# Edits to a minibinder against a Mesorhizobium antitoxin protein

The target is the antitoxin Xre/MbcA/ParS-like toxin-binding domain-containing protein from an unclassified Mesorhizobium.

Target sequence: MTLTTTESALRLERISTMANRVFGNHEKAQRWLRKRSRVLNDAPIDLLQSATGATLVEEELNRIGYGIVV

Starting minibinder sequence: SPLTEKEIYAVAEQALVYVMRKHDKGNITEEEQKQVFLEFLRFVKKKNPGMDMEALYKELLPFILDDEDYAPYAKAFEAGFDEFAAE

Computed backbone of the complex, before any changes:
């Protein structure tokens, strides 16, 4: 219903902002959110229906943006 | 400790996004892209000494090629693996 959709919409807005910062490109961030993640086993956008799922998405974005690479 | 398959994909995606962000800003050469992927492969081999790295390459290459945002870096990844395999 609309209240549950409102919480999910707020999570999506927050996560989209974070993804835009990580990827440096809005369109690429939006594509990432909608493709099944090999790491998460779900499309990130589908995980945003819960606070627990949103935390998993945030953790993955942090690994991509700030993880140790070489 | 050894990396799981999911952890390997996480590190691969870290390398890809790093290269992509630098490329989007004009801040990385093709040789530097190759070096990032070479270091990724060395890291995975160091963490998993018994791993069949050619088998891993054959799984990772489609993962890169099938993603429109990652596909531009497939040549550098191939070059990185070529150098890694020659070591």
């Amino acid at each position: 219903m609309t209240l549950t959709t409102t919480e999910s919409a707020l999570r999506l807005e927050r996560i989209s902002t974070m993804a835009n910062r990580v990827f440096g490109n809005h369109e690429k961030a939006q594509r990432w959110l909608r493709k099944r993640s090999r790491v998460l086993n779900d499309a990130p956008i589908d995980l945003l229906q819960s606070a627990t799922g949103a935390t998993l998405v945030e953790e993955e974005l942090n690994r991509i943006g700030y993880g140790i690479v070489v | 400790s050894p990396l799981t398959e999911k952890e390997i994909y996480a590190v691969a995606e870290q390398a890809l996004v790093y290269v992509m962000r630098k490329h989007d800003k004009g801040n990385i050469t093709e040789e530097e892209q190759k070096q990032v992927f070479l270091e990724f492969l060395r890291f995975v081999k160091k963490k998993n000494p018994g791993m069949d790295m050619e088998a891993l390459y054959k799984e990772l290459l489609p993962f890169i090629l099938d993603d429109e945002d990652y596909a531009p870096y497939a040549k550098a990844f191939e070059a990185g693996f070529d150098e890694f395999a020659a070591e």

Every structure and every judgment of binding here comes from computation rather than experiment.

## Y9E and M20V

The first variant combines Y9E with M20V and is expected to be a far weaker binder than the starting design, which serves as the initial reference. Both edits lie in the binder's first helix. Y9 lies against target R38 and hydrogen-bonds to it, whereas glutamate, despite its complementary charge, settles against target V39. M20 reaches target F23 and K28, but the shorter valine keeps no lasting contact.

Nearby, binder V17 loses target I64, binder R21 loses target F23, and the salt bridge to target K28 passes from binder D24 to D67 and D69. Reduced packing along the helix is a plausible cause, although the two edits cannot be separated.

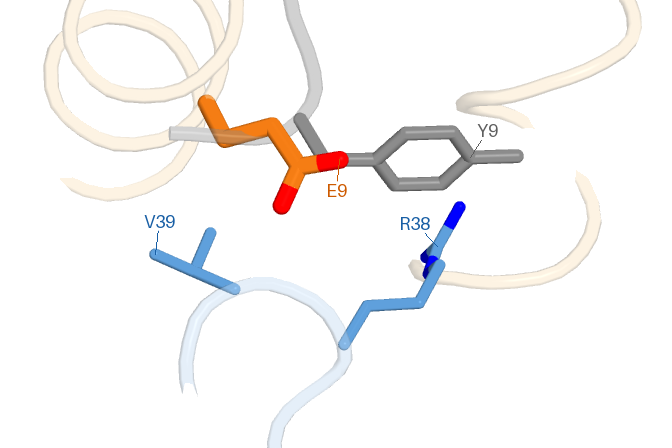
Y9E beside target R38 and V39, with the old side chain in gray, the new one in orange and target residues in blue. These views use one predicted model apiece and draw its polar contacts as dashes; the description keeps to bonds found in a majority of the models.

## E59Y

E59Y, in the third helix, leaves predicted binding about the same. The glutamate only grazes target R38, and the tyrosine finds no stable partner. Binder E5 also loses its salt bridge to target R38, apparently at little cost. The edit is not kept.

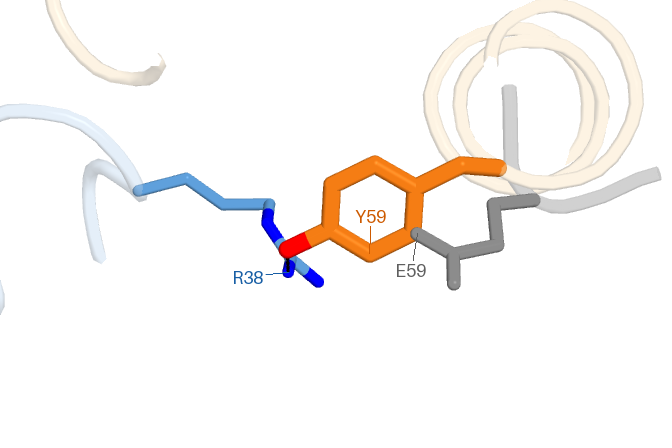
E59Y shown with target R38.

## D69A

The loop edit D69A is predicted to diminish binding greatly. In the reference, binder D69 rests against target K28 and forms salt bridges with target R31 and K35. Alanine offers no charge to this basic patch, and the variant cannot be placed reliably on the target. The aspartate probably anchors the loop.

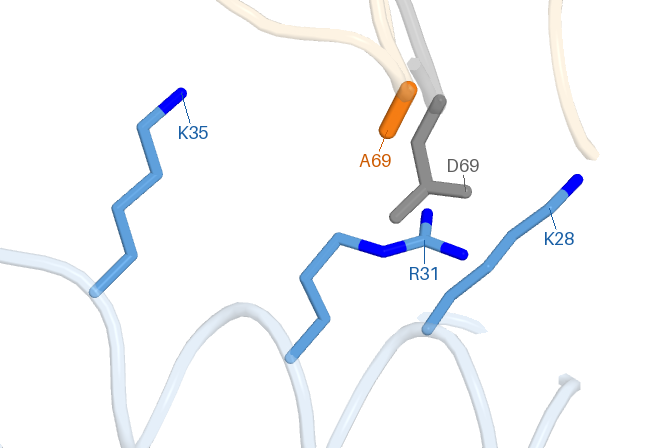
D69A shown with target K28, R31 and K35.

## E39Y

With E39Y in the second helix, the modelled interaction is essentially unchanged. The glutamate has no persistent partner, while the tyrosine lies against target V69 and V70. Binder Q14 also gains a hydrogen bond to the backbone of target G67, and binder F43 meets target I68. The contacts do not explain why these additions bring no benefit, and the reference stands.

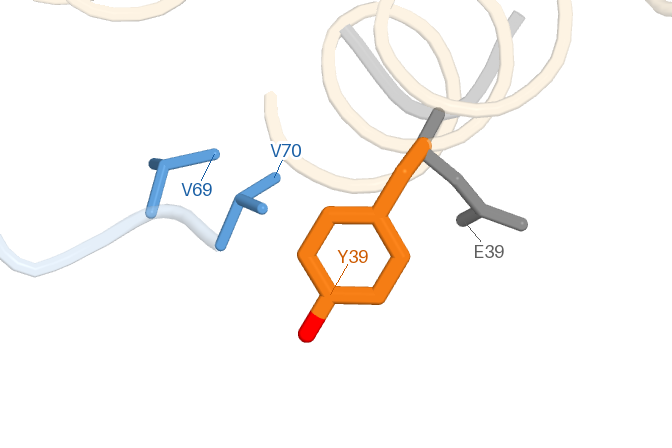
E39Y shown with target V69 and V70.

## Q14V

The Q14V variant performs on a par with the reference in silico and is not adopted. From the first helix, binder Q14 fits against target I64, G67 and V69, of which valine retains only G67. A compact, uncharged side chain seems tolerable here even with less packing.

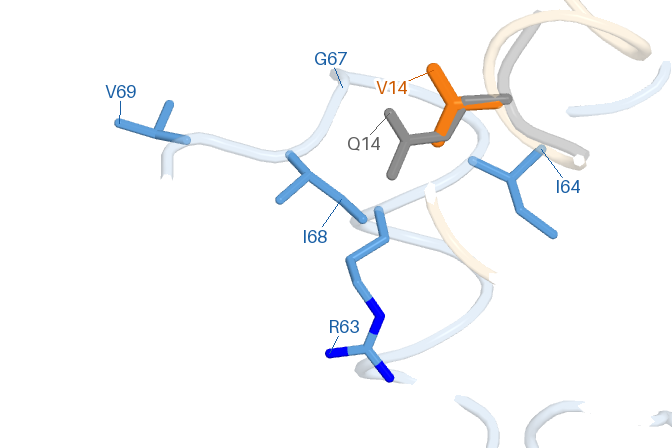
Q14V shown with target R63, I64, G67, I68 and V69.

## E13L

E13L has little effect on predicted binding. Binder E13, in the first helix, hydrogen-bonds to target W32 and touches I64, but it also sits near the negative charge of target E60. Leucine keeps the I64 contact while giving up both the hydrogen bond and the repulsion, changes that may offset each other. The reference stays the same.

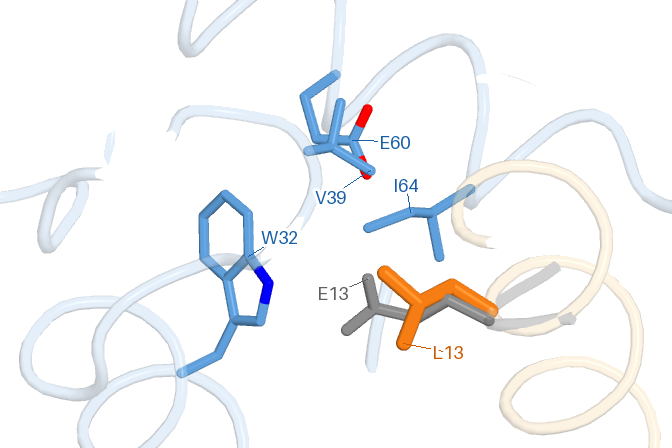
E13L shown with target W32, V39, E60 and I64.

## E13S and Q14Y

When E13S is paired with Q14Y, the modelled interaction gets much weaker. The original residues together cover target W32, I64, G67 and V69, but the variant's placement is too uncertain to assign new contacts. A bulky ring may fit poorly where glutamine and valine are accepted, though this pair cannot show which edit is responsible.

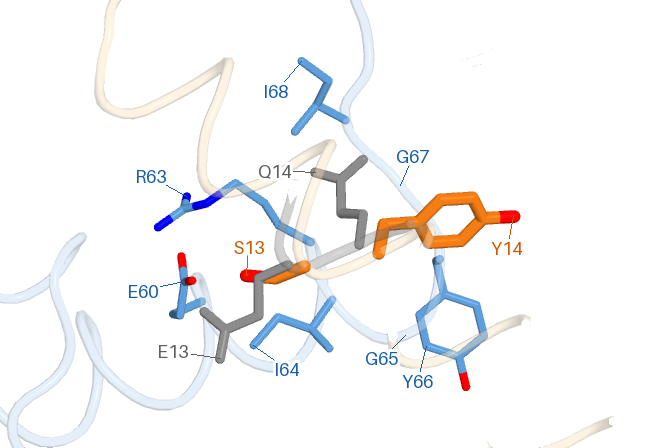
Q14Y and E13S shown with target E60 and the stretch from R63 to I68.

## A10M and Q14D

The variant carrying A10M and Q14D underperforms in silico. In the first helix, binder A10 only brushes target V39 and E60, while the longer methionine presses against V39 and R63. Aspartate at position 14 gives up the glutamine's packing and merely skims target R63, I64 and I68. A short, charged side chain may suit this largely nonpolar patch poorly, but the methionine could also contribute.

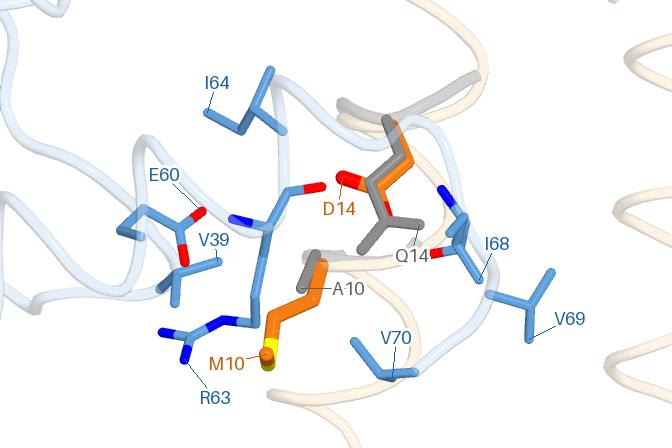
Q14D and A10M shown with target V39, E60, R63, I64 and I68 to V70.

## A10F and D69Q

Predicted binding is far weaker with A10F and D69Q together. The first edit puts a large ring where alanine lightly touches target V39 and E60, and the second removes the charge that pairs with target R31 and K35. No dependable arrangement of the complex emerges, and either edit could account for that.

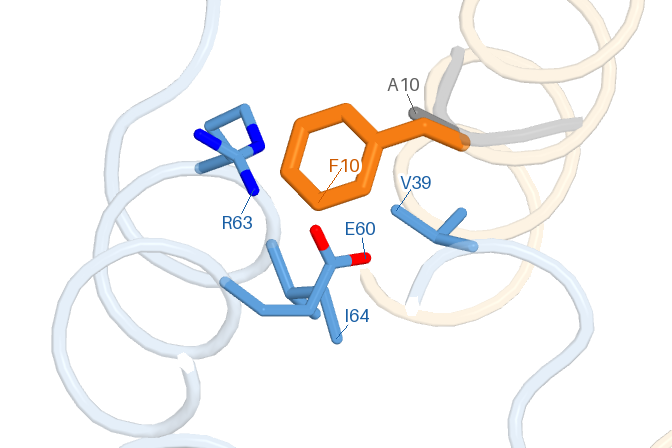
A10F, with the variant laid onto the earlier design's pose, shown with target V39, E60, R63 and I64.

## D69Q

On its own, D69Q is predicted to diminish binding sharply. Glutamine is polar but cannot replace the aspartate's salt bridges to target R31 and K35, and the binder again has no trustworthy placement. Taken with D69A, this points to a need for negative charge. Because D69Q alone suffices for a large loss, the effect of A10F remains unknown.

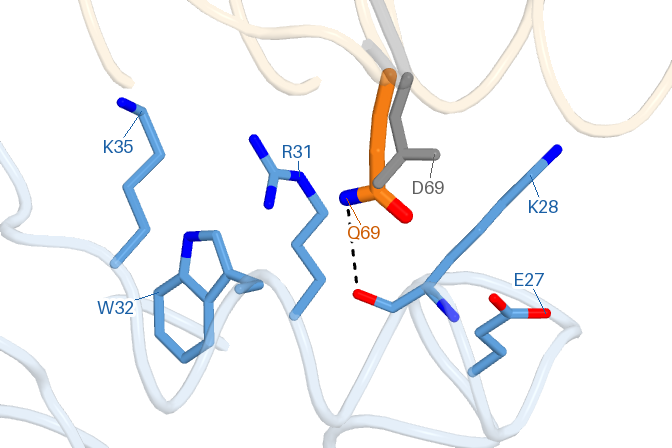
D69Q shown with target E27, K28, R31, W32 and K35.

## Q14Y and A15I

Combining Q14Y with A15I gives what is expected to be a much weaker binder. Tyrosine trades the glutamine's contacts with target I64 and V69 for G65 and Y66, keeping G67. Binder position 15 has no regular contact as either alanine or isoleucine.

Further along the helix, binder V17, R21 and D24 lose target I64, F23 and K28, respectively, and K28 makes new contacts with the binder's loop. Both variants containing Q14Y fare badly, which suggests that the ring displaces the helix, although neither isolates it.

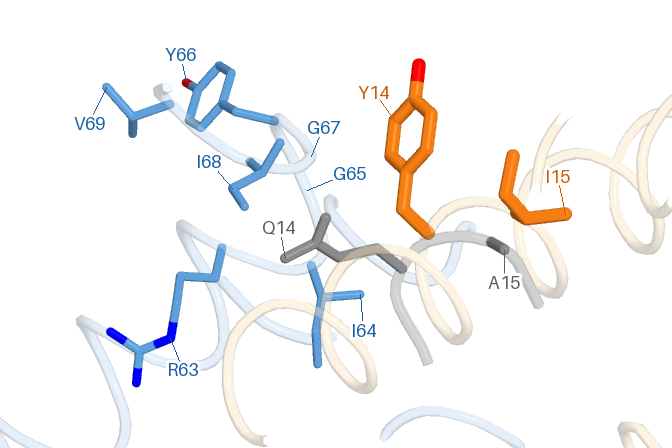
Q14Y and A15I shown with the target stretch from R63 to V69.

## K6M and V17F

The first-helix pair K6M and V17F underperforms by a wide margin in silico. Binder position 6 stays at the fringe, near target V39. At position 17, phenylalanine keeps the valine's contacts with target F23 and I64 and adds W32. However, binder E13 loses target I64, and binder R21 loses both target F23 and its hydrogen bond to the backbone of target V22. The ring may push its neighbours away, though a role for K6M is not excluded.

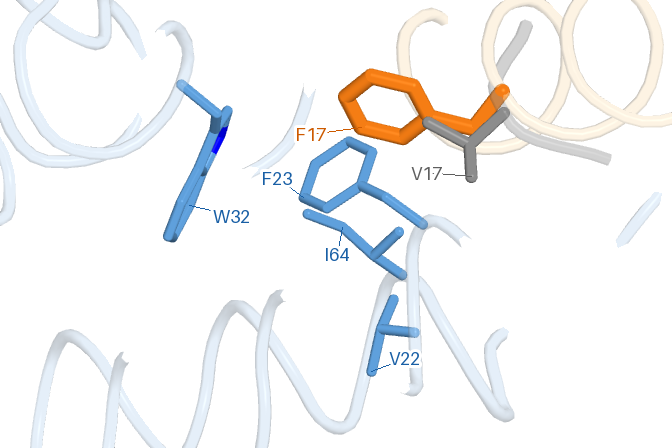
V17F shown with target V22, F23, W32 and I64.

## Y9L and D69Y

With Y9L and D69Y, the modelled interaction gets far weaker. Leucine lies against target R38 and V39 but lacks the hydrogen bond of binder Y9. Tyrosine at position 69 touches target E27, K28 and R31 without the aspartate's salt bridges. Binder D67 switches from target K35 to K28, while binder D24 and R21 lose their salt bridge and hydrogen bond, respectively. The result is consistent with packing being a poor substitute for charge at position 69, though Y9L may share the blame.

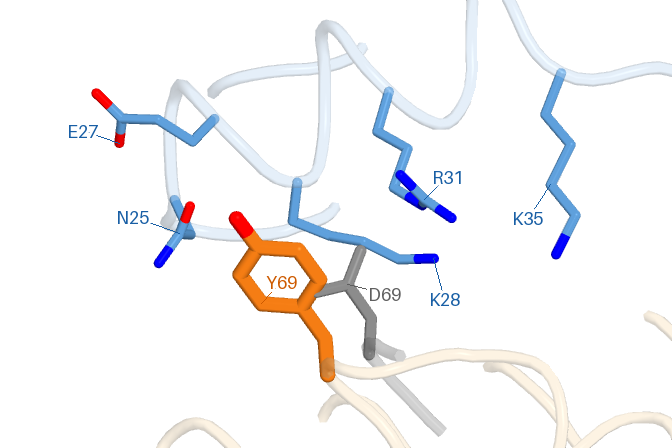
D69Y shown with target N25, E27, K28, R31 and K35.

## F43Y

F43Y is predicted to boost binding over the starting design. The phenylalanine, in the second helix, makes no consistent contact, whereas tyrosine rests on I68 in the target's C-terminal tail. The slightly longer side chain may hold this nonpolar segment more steadily. This variant becomes the reference.

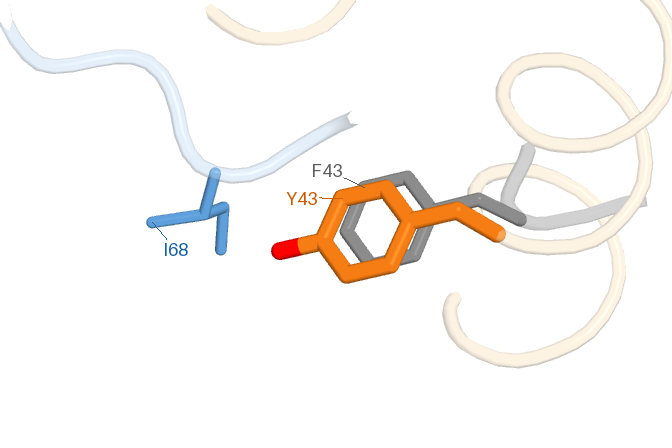
F43Y shown with target I68.

## A10S

Adding A10S produces a variant that outperforms the new reference in silico. Alanine makes only glancing contact with target V39, E60 and R63, while the serine hydroxyl hydrogen-bonds to E60. The gain probably comes from giving that carboxylate a partner with very little added bulk. A10S is carried forward with F43Y.

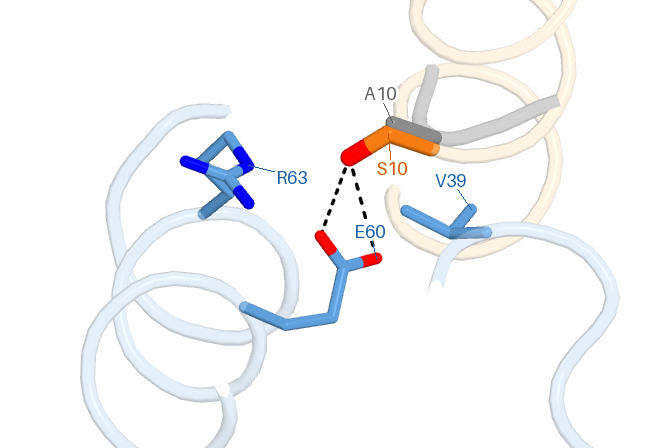
A10S shown with target V39, E60 and R63.

## F40Y

After F40Y, predicted binding is neither clearly stronger nor weaker. This second-helix position goes from having no sustained contact to just reaching target V69, seemingly too slight a touch to matter. The reference keeps its phenylalanine.

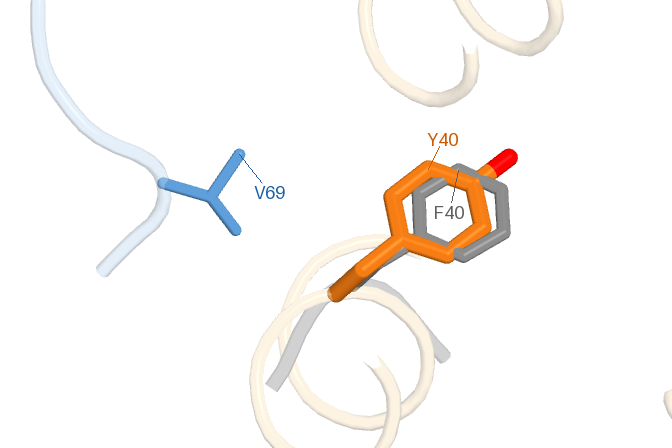
F40Y shown with target V69.

## E13S and E39K

With E13S and E39K added to the reference, the modelled interaction gets stronger. Serine keeps the contact with target I64, loses the hydrogen bond to W32 and removes the like charge beside E60. At binder position 39, a faint contact with target V70 gives way to an equally faint one with V69.

Relief of repulsion may help, but E13L removes the same charge without benefit in the starting design. Serine's small size, the earlier edits or the charge reversal of E39K could therefore matter, and neither edit earns sole credit. Both are kept.

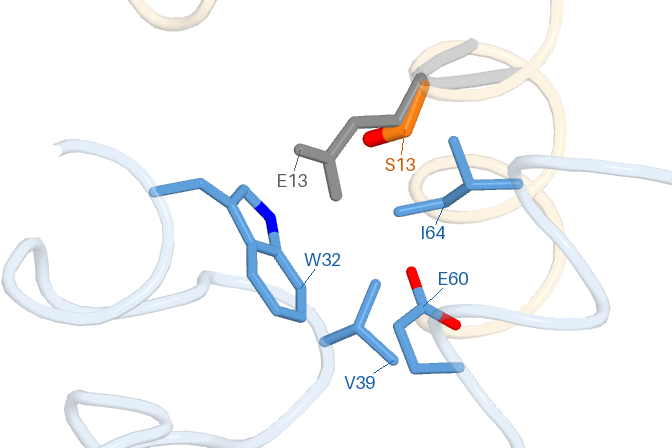
E13S shown with target W32, V39, E60 and I64.

## A10S, E13S, E39K and F43Y together

The best design of the series carries these four edits and is expected to be a far stronger binder than the start, with a confidently modelled interface.

Final sequence: SPLTEKEIYSVASQALVYVMRKHDKGNITEEEQKQVFLKFLRYVKKKNPGMDMEALYKELLPFILDDEDYAPYAKAFEAGFDEFAAE

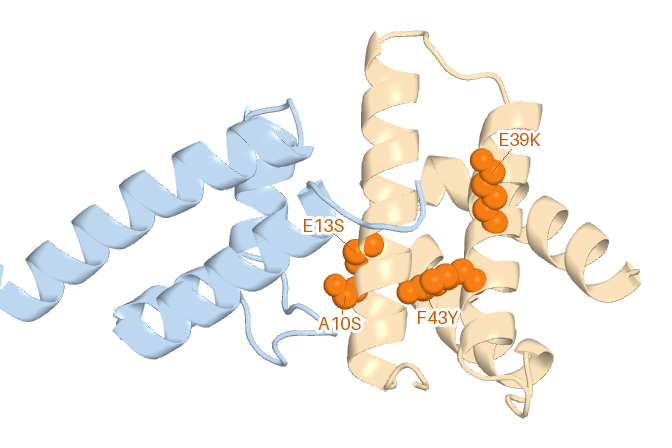
The whole final complex, with the target in pale blue, the binder in pale orange and side chains that differ from the start as orange spheres.

## What the predictions favor

The predictions favor an acidic binder loop, D67, E68 and D69, facing target R31 and K35, with binder D24 pairing with target K28. Aspartate at position 69 has the clearest support, since every variant that replaces it fares far worse.

The first helix carries most of the remaining interface. Binder Y9 offers a ring and a hydrogen bond to target R38, and a small hydroxyl side chain at position 10 bonds to target E60 and, in the final design, R63. Position 13 needs no negative charge, and serine serves there. Binder Q14 fits against target I64 and G67 and bonds to the backbone of R63 and I68. Binder V17 and M20 supply nonpolar packing around target F23, I64 and K28, while binder R21 holds the backbone of target V22. From the second helix, tyrosine at position 43 is favored against target I68 and V69.

The predictions argue chiefly against neutralizing binder position 69. Less certainly, because the evidence comes from paired edits, they disfavor aromatic bulk at positions 14 and 17, aspartate at 14, and the loss of Y9 or M20. Extra contact alone is an unreliable guide, and the favored edits are those that leave the surrounding interactions intact.